The nanobody covered a mostly helical surface of a DUF3263 domain-containing protein from Rhodococcus. Two stretches of the target, distant in sequence, met there to form a hydrophobic patch with charged residues around its rim.

Target sequence: MHSISPPDRALVAFAIEWAPYGGADAEDLFIRFGVQRNRFLHLLQAAMTPRPSDLGHLRNLKTTLCNDLLRAWNDTHHSEK

Starting nanobody: EVQLQESGGGLVQAGGSLRLSCAASGSIANYRIPGWYRQAPGKQREVVAVILRNGDTFYVDSVKGRFTISRDNAKNTVYLQMNSLKPEDTAVYYCNVAKFGAGRYEEWGKGTLVTVSS

The two are predicted to dock like this:
Amino acid sequence: MHSISPPDRALVAFAIEWAPYGGADAEDLFIRFGVQRNRFLHLLQAAMTPRPSDLGHLRNLKTTLCNDLLRAWNDTHHSEK
Amino acid sequence: EVQLQESGGGLVQAGGSLRLSCAASGSIANYRIPGWYRQAPGKQREVVAVILRNGDTFYVDSVKGRFTISRDNAKNTVYLQMNSLKPEDTAVYYCNVAKFGAGRYEEWGKGTLVTVSS
Repeated sequence: MHSISPPDRALVAFAIEWAPYGGADAEDLFIRFGVQRNRFLHLLQAAMTPRPSDLGHLRNLKTTLCNDLLRAWNDTHHSEK
Repeated sequence: EVQLQESGGGLVQAGGSLRLSCAASGSIANYRIPGWYRQAPGKQREVVAVILRNGDTFYVDSVKGRFTISRDNAKNTVYLQMNSLKPEDTAVYYCNVAKFGAGRYEEWGKGTLVTVSS
């Protein structure tokens, strides 16, 4: 876990908290991180890129969680119906 | 659509343990990010832990080493074992999952209250 820095862990936690909603609104993103959605997702991908030294479990966590988060945040169904 | 029901909360002294359960009305094997969240009075809801389809887990720093998320796919249940509880862990605890399609967003349930006394 020390191979994910504290700022990156906060970014990942925020992404998880908003995943059930299909991601945070632009206003919440800007207030929390000072960025727009596309930049946030690029930062998330960078934070979850496995390092060459990451062990198999950590590599799998970074890859699988990142893919699931990106899918959840690219899904806009939270506003339909 | 799968419904989720939290249970296992209660009043416990600091240093104690509780085990929360999240029972699903259907299969949870294919859900992306089953997880536990909590909301303390006057605070925003925050993630506590998630467990991925492949069994890998993520914990926020404040609970790592003390809390353990697990699941039993045969029982369609997600658990949160909470050890070494602190007054700061006092909150209503909720489970939730991310899923595909029209039901992606699920309304949060009532949760289960955990109160840790000093």

The binder's I33, V50, L52 and F58 lay over the patch, which included target V12, I16 and L65. At the rim, binder R32 and D61 formed salt bridges with target D68 and R9, respectively. Numbering runs sequentially along each chain and follows no antibody scheme. All structures and changes in binding were computed, and none was checked by experiment.

## Candidate 1: F58I/Y105H

The model indicated that F58I/Y105H greatly weakened the interface. The binder's F58 had rested against target V12, I16 and L65, while Y105 only grazed target P20 and Y21. Losing the central aromatic ring was the likelier cause, although the candidate could not be placed reliably on the target.

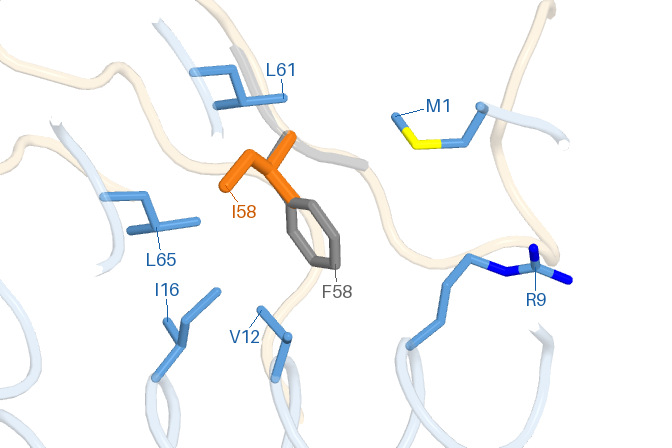
F58I overlaid on the earlier pose, with the old side chain gray, the new one orange and target residues, including V12, I16 and L65, blue. In every panel, a dashed line is a polar contact in that particular model; the text goes by what most predictions agree on, which may be fewer bonds.

## Candidate 2: R32S/D56T/R104L

With R32S/D56T/R104L introduced, binding was predicted to fall sharply. Three polar residues changed together: R32 had paired with target D68, D56 had hydrogen-bonded to the backbone of target L61, and R104 had touched target D75. No dependable complex emerged to show which change mattered.

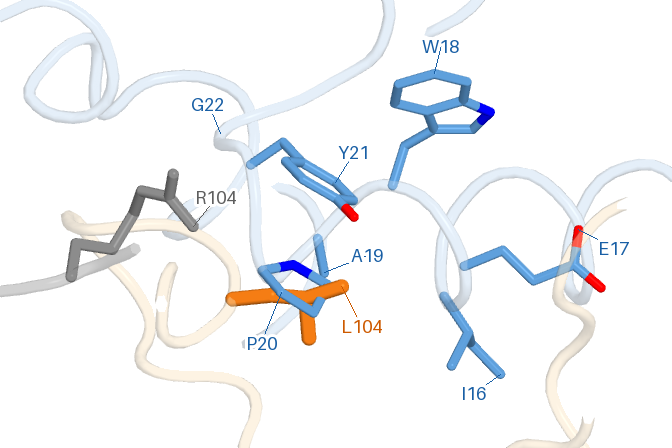
R104L overlaid on the earlier pose, near target P20, Y21 and G22.

## Candidate 3: F58P/F100V/Y105S

F58P/F100V/Y105S made the binder far less sticky in the prediction. Three aromatic rings were removed, including F58 on the hydrophobic patch and F100 against target R71. Proline also lacks a backbone amide hydrogen and may have disturbed the strand carrying binder position 58.

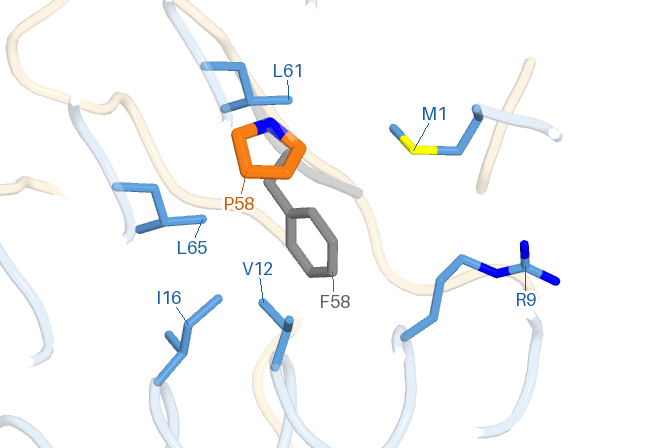
F58P overlaid on the earlier pose, beside target V12, I16 and L65.

## Candidate 4: N54E/F58M/N96D

The modelled interface was much weaker with N54E/F58M/N96D. Binder N54 had only brushed target N60 and T64, whereas N96 lay against target P20. A charge beside that nonpolar ring could have been costly, as could a flexible methionine replacing the flat F58.

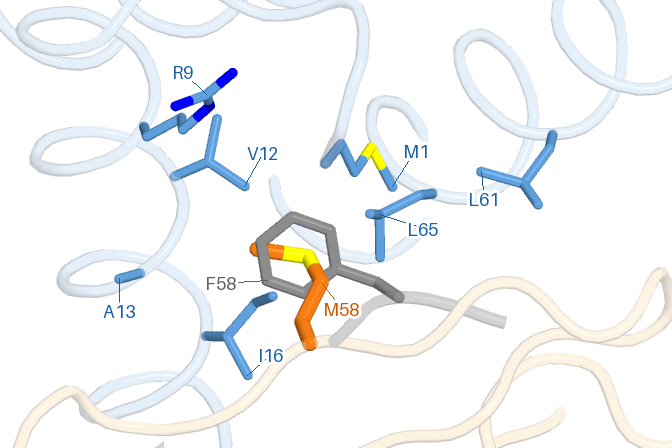
F58M with target V12, A13, I16 and L65.

## Candidate 5: R32E/I33R/F58L

Introducing R32E/I33R/F58L was expected to weaken binding severely. In the original arrangement, glutamate would have faced the like charge of target D68, and arginine would have occupied the place where I33 met target L65, D68 and L69. Both were plausible penalties, inseparable here from the loss of the F58 ring.

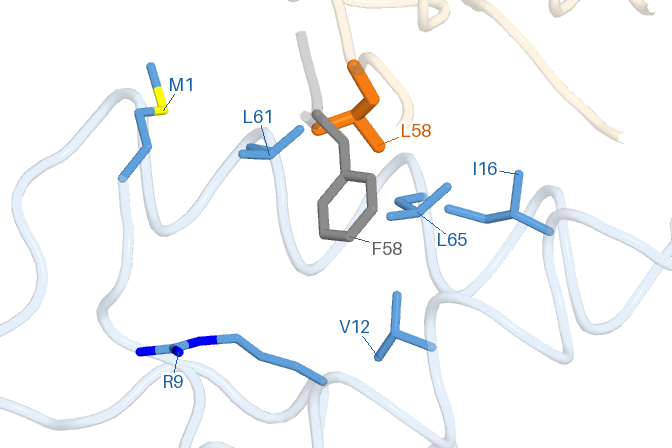
F58L with target V12, I16 and L65.

## Candidate 6: R32K/F58Y

R32K/F58Y left the binder with far less predicted grip, although both mutations were conservative. Lysine may have paired less well with target D68, or the tyrosine hydroxyl may have been poorly accommodated among target V12, I16 and L65. Without a trustworthy pose, neither explanation could be preferred.

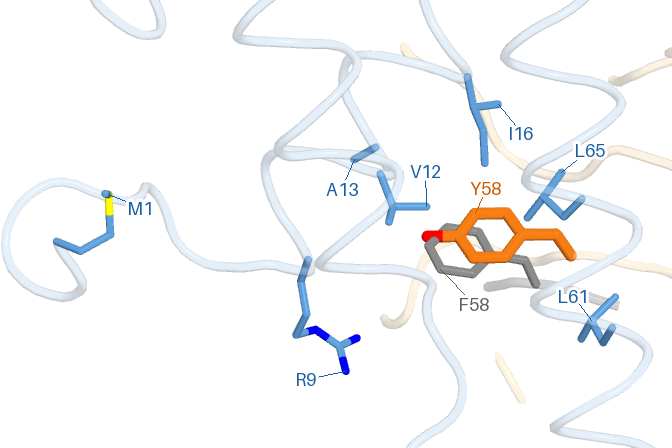
F58Y with target V12, A13, I16 and L65.

## Candidate 7: R32Y/F58M

According to the model, R32Y/F58M weakened the interface greatly. Tyrosine could not reproduce the salt bridge to target D68, and methionine again replaced the ring on the hydrophobic patch. Their separate costs were unresolved, and the starting design remained the running best.

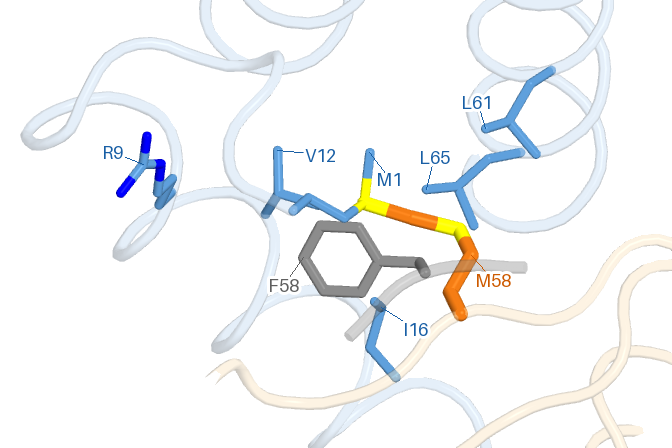
F58M with target V12, I16, L61 and L65.

## Candidate 8: D56R/F58W/F100I

When D56R/F58W/F100I was introduced, predicted binding dropped steeply. A long cation replaced the short acid that had bonded to the backbone of target L61, plausibly a poor fit. However, the ring on the patch also grew and the ring against target R71 disappeared, so no single mutation could be blamed.

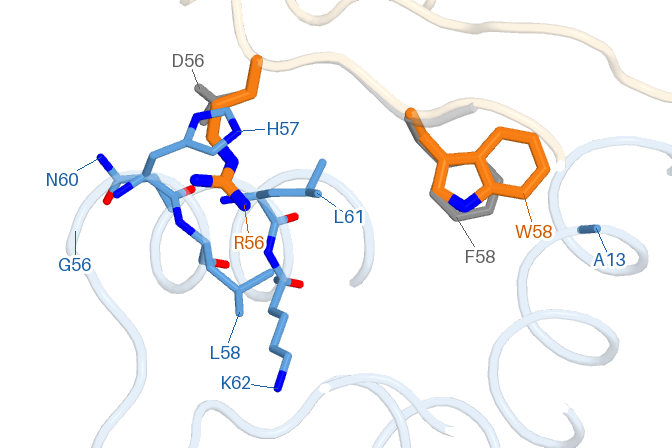
F58W and D56R overlaid on the earlier pose, near target A13, H57, N60 and L61.

## Candidate 9: F58W/A98I

F58W/A98I rendered the binder stickier in the model. W58 kept contact with target V12 and I16 and exchanged target L65 for A13. Binder A98 had made no steady contact, but I98 reached target A19 and P20. Both larger side chains probably buried more nonpolar surface, and the pair was carried forward as the running best.

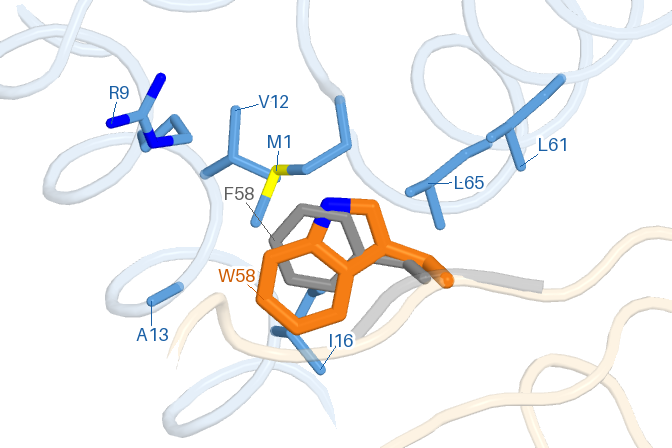
F58W with target V12, A13 and I16.

## Candidate 10: L52S/D56Q

The computed interface deteriorated badly with L52S/D56Q. In the running best, L52 had covered target L61, T64 and L65, and D56 had hydrogen-bonded to target H57. A small, polar serine probably left that helix poorly covered, while glutamine changed both length and charge at binder position 56.

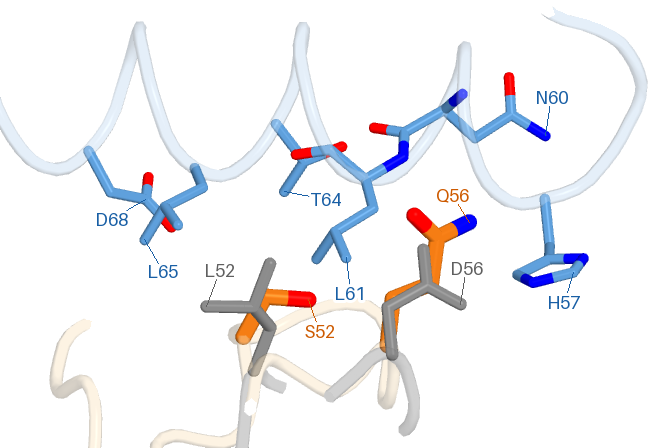
D56Q and L52S with target H57, L61, T64 and L65.

## Candidate 11: Y59F/F100I

With Y59F/F100I in place, binding was predicted to stay about the same. Binder position 59 had no lasting contact in either form. F100 had spanned target D68, R71 and A72, and I100 retained only target R71, suggesting that this rim site could manage with less coverage. Neither mutation was kept.

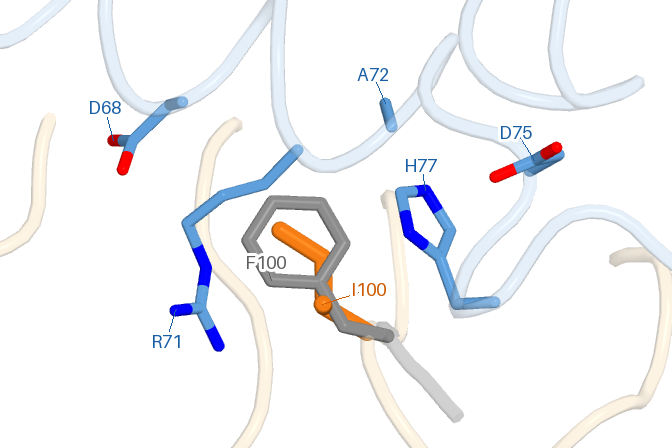
F100I with target D68, R71 and A72.

## Candidate 12: L52V/R104L

L52V/R104L gave the binder a firmer predicted hold. The smaller, still hydrophobic V52 preserved contact with target L61, T64 and L65. Binder R104 had skimmed target P20, G22 and D75, and L104 scarcely reached target H77. Elsewhere, the backbone of binder G101 gained a hydrogen bond to target D75, while binder N96 lost target P20. An adjustment of CDR3 may have helped, since the mutated residues' own contacts explained little. Both mutations entered the running best.

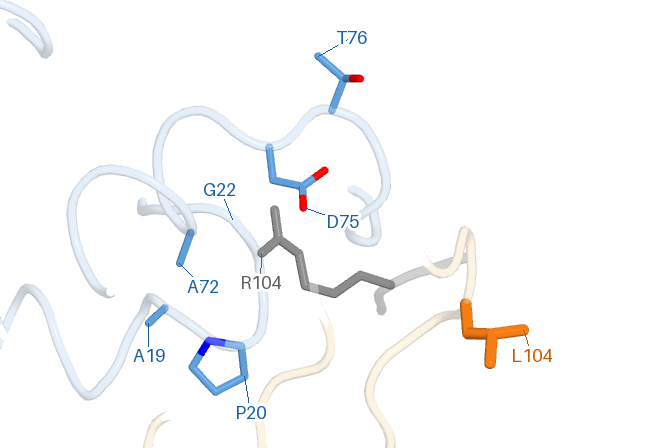
R104L with target P20, G22, A72 and D75.

## Candidate 13: R53Y/I98L

The model found the interface about equally strong with R53Y/I98L. Tyrosine, like the arginine before it, hardly met target T64, and leucine covered target A19 and P20 as isoleucine had. Binder R32 no longer sat close to the like charge of target R71, with no evident net benefit. The running best stood.

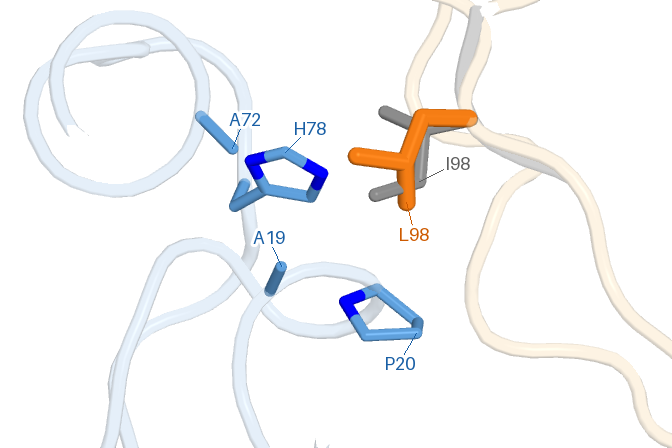
I98L with target A19 and P20.

## Candidate 14: D56N/K99L

Adding D56N/K99L was predicted to weaken binding greatly. D56 had lain against target H57 and L61 and hydrogen-bonded to target N60, whereas K99 only grazed target H78. Asparagine keeps the size of aspartate but replaces an acceptor oxygen with a donor group, which may have mismatched this site. An indirect effect of K99L on CDR3 was also possible.

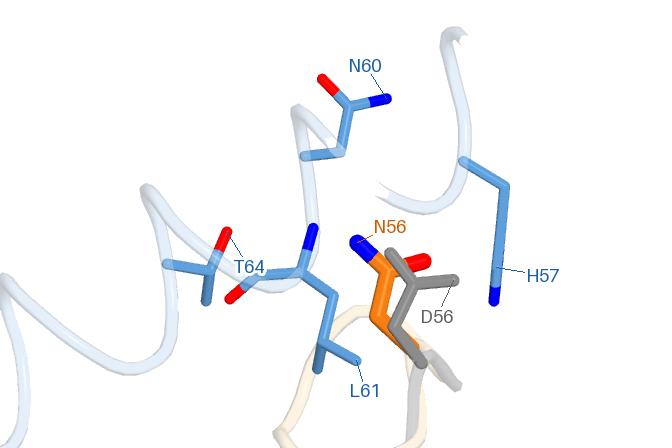
D56N with target H57, N60 and L61.

## Candidate 15: I33G/D56N/Y105F

I33G/D56N/Y105F made the modelled binder much less adhesive. Glycine removed the side chain that had met target L65, D68 and L69, probably leaving a gap, while Y105 had been marginal, just reaching target E80. D56N again accompanied a large loss without being isolated as its cause.

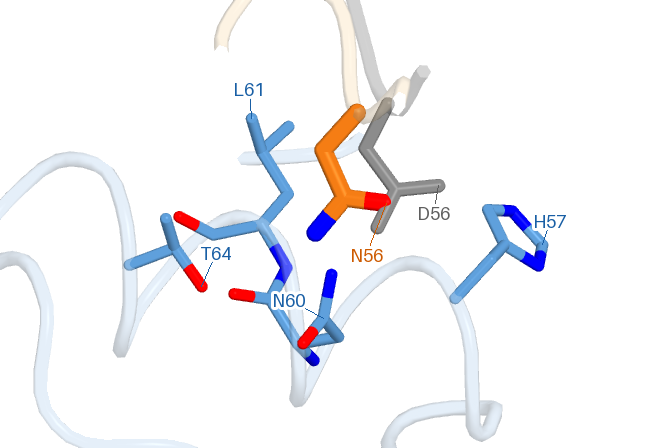
D56N overlaid on the earlier pose, near target H57, N60 and L61.

## Candidate 16: N54E/A102S/E106S

The model indicated that N54E/A102S/E106S strengthened the interface. Binder E106 had leaned on target H78, whereas S106 sat against target P20 and hydrogen-bonded to its backbone. E54 and S102 made no steady contacts, giving up a hydrogen bond to target N60 and a light touch on target H77, respectively.

Binder N96 and W108 also gained contact with target P20, and binder L104 with target A72. In exchange, binder I33 lost target L69, and binder G101 and W108 lost their hydrogen bonds to target D75 and Y21. The small serine may have let the binder settle around the proline, but all three mutations passed together into the running best.

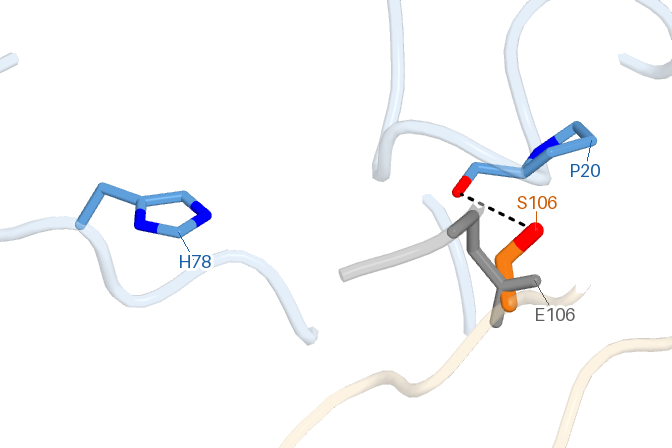
E106S with target P20 and H78.

## Candidate 17: R32N/D56S/L104V

On introducing R32N/D56S/L104V, expected binding remained about level. N32 replaced the salt bridge to target D68 with a hydrogen bond and removed a positive charge near target R71. S56 stayed against target L61 and bonded to the backbone of target H57. V104 kept target A72 and D75, added target H77, and formed backbone hydrogen bonds with target T76 and H78. Binder E54 and W108 gained bonds to target T64 and Y21. These additions may merely have offset the lost ion pair, and the mutations were not retained.

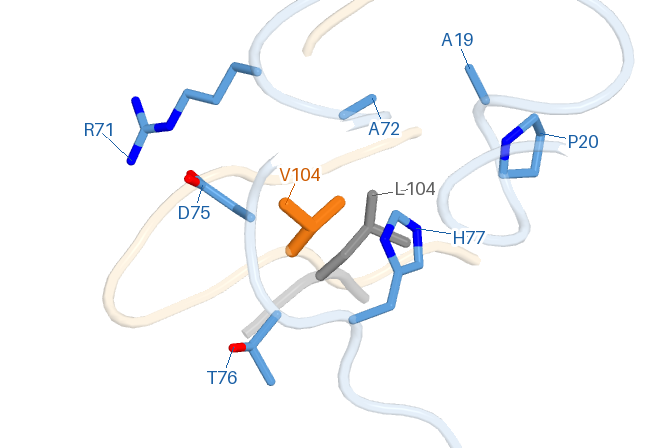
L104V with target A72, D75, T76 and H77.

## Candidate 18: V50W/E54Q/F100L

V50W/E54Q/F100L sharply reduced the binder's predicted stickiness. V50 had fitted against target I16 and L65 at the centre of the interface, where tryptophan was probably too bulky. E54 had no steady partner, but altering F100 against target D68, R71 and A72 could have contributed.

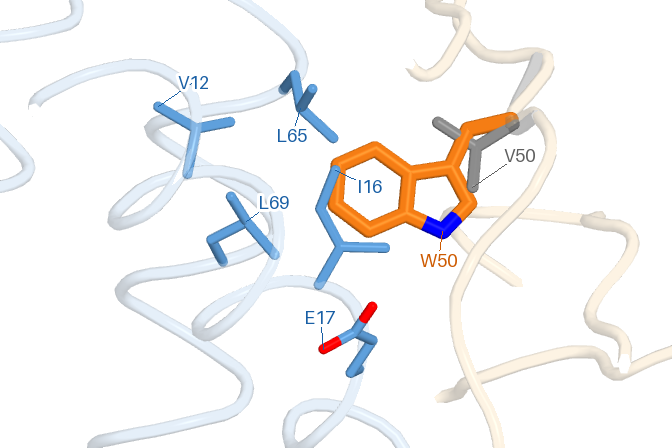
V50W overlaid on the earlier pose, beside target I16, L65 and L69.

## Candidate 19: W58N/F100I/S106R

In the model, W58N/F100I/S106R left the interface far weaker. W58 had by then spanned target V12, A13, I16, L61 and L65, a surface that asparagine could hardly cover. Arginine may also have crowded the site of S106 against target P20. F100I, tolerated in candidate 11, was the least likely cause.

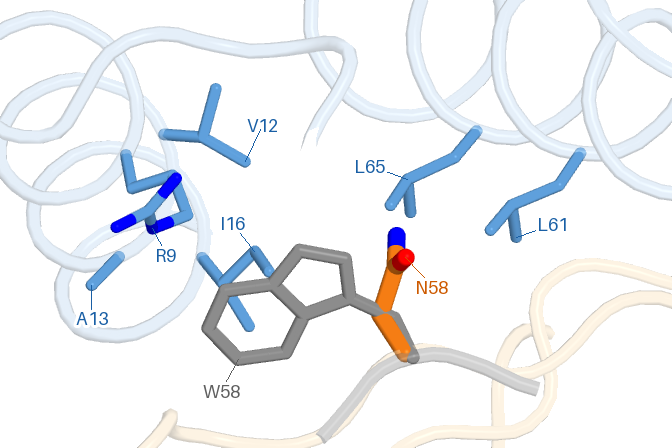
W58N overlaid on the earlier pose, beside target V12, A13, I16, L61 and L65.

## What the predictions favored

Candidate 16 was the best overall. It carried L52V/N54E/F58W/A98I/A102S/R104L/E106S and was predicted to bind far better than the starting nanobody, with a confidently modelled interface.

Final sequence: EVQLQESGGGLVQAGGSLRLSCAASGSIANYRIPGWYRQAPGKQREVVAVIVREGDTWYVDSVKGRFTISRDNAKNTVYLQMNSLKPEDTAVYYCNVIKFGSGLYSEWGKGTLVTVSS

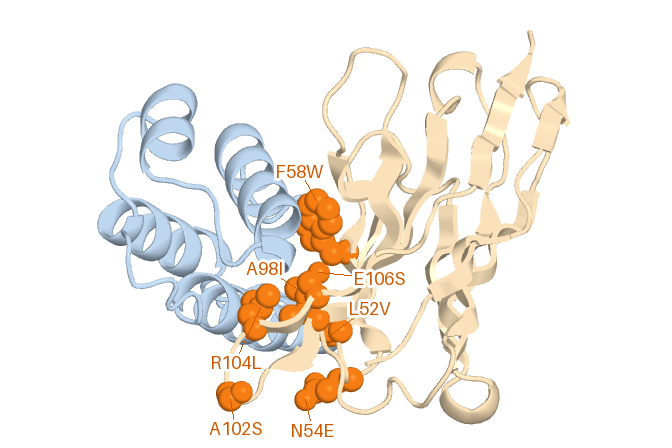
The final complex, with the target pale blue, the binder pale orange and the side chains that differ from the start as orange spheres.

The predictions favored a large, nonpolar aromatic ring at binder position 58, over target V12, I16 and L65, surrounded by aliphatic side chains at binder positions 33, 50 and 52. Around target A19 and P20, they favored isoleucine or leucine at binder position 98 and a small hydrogen-bonding residue at 106. The binder's framework residues Y37, R45, V47, D61 and W108 completed the interface but were never varied.

At the rim, the better designs kept a polar partner for target D68 at binder position 32, aspartate or serine at 56, and hydrophobic residues at 100 and 104. The computed losses argued against nonaromatic residues or tyrosine at 58, bulk at 50, glycine or charge at 33, serine at 52, and amides or arginine at 56. Because every mutation came with others, each of these preferences remained an inference from combinations.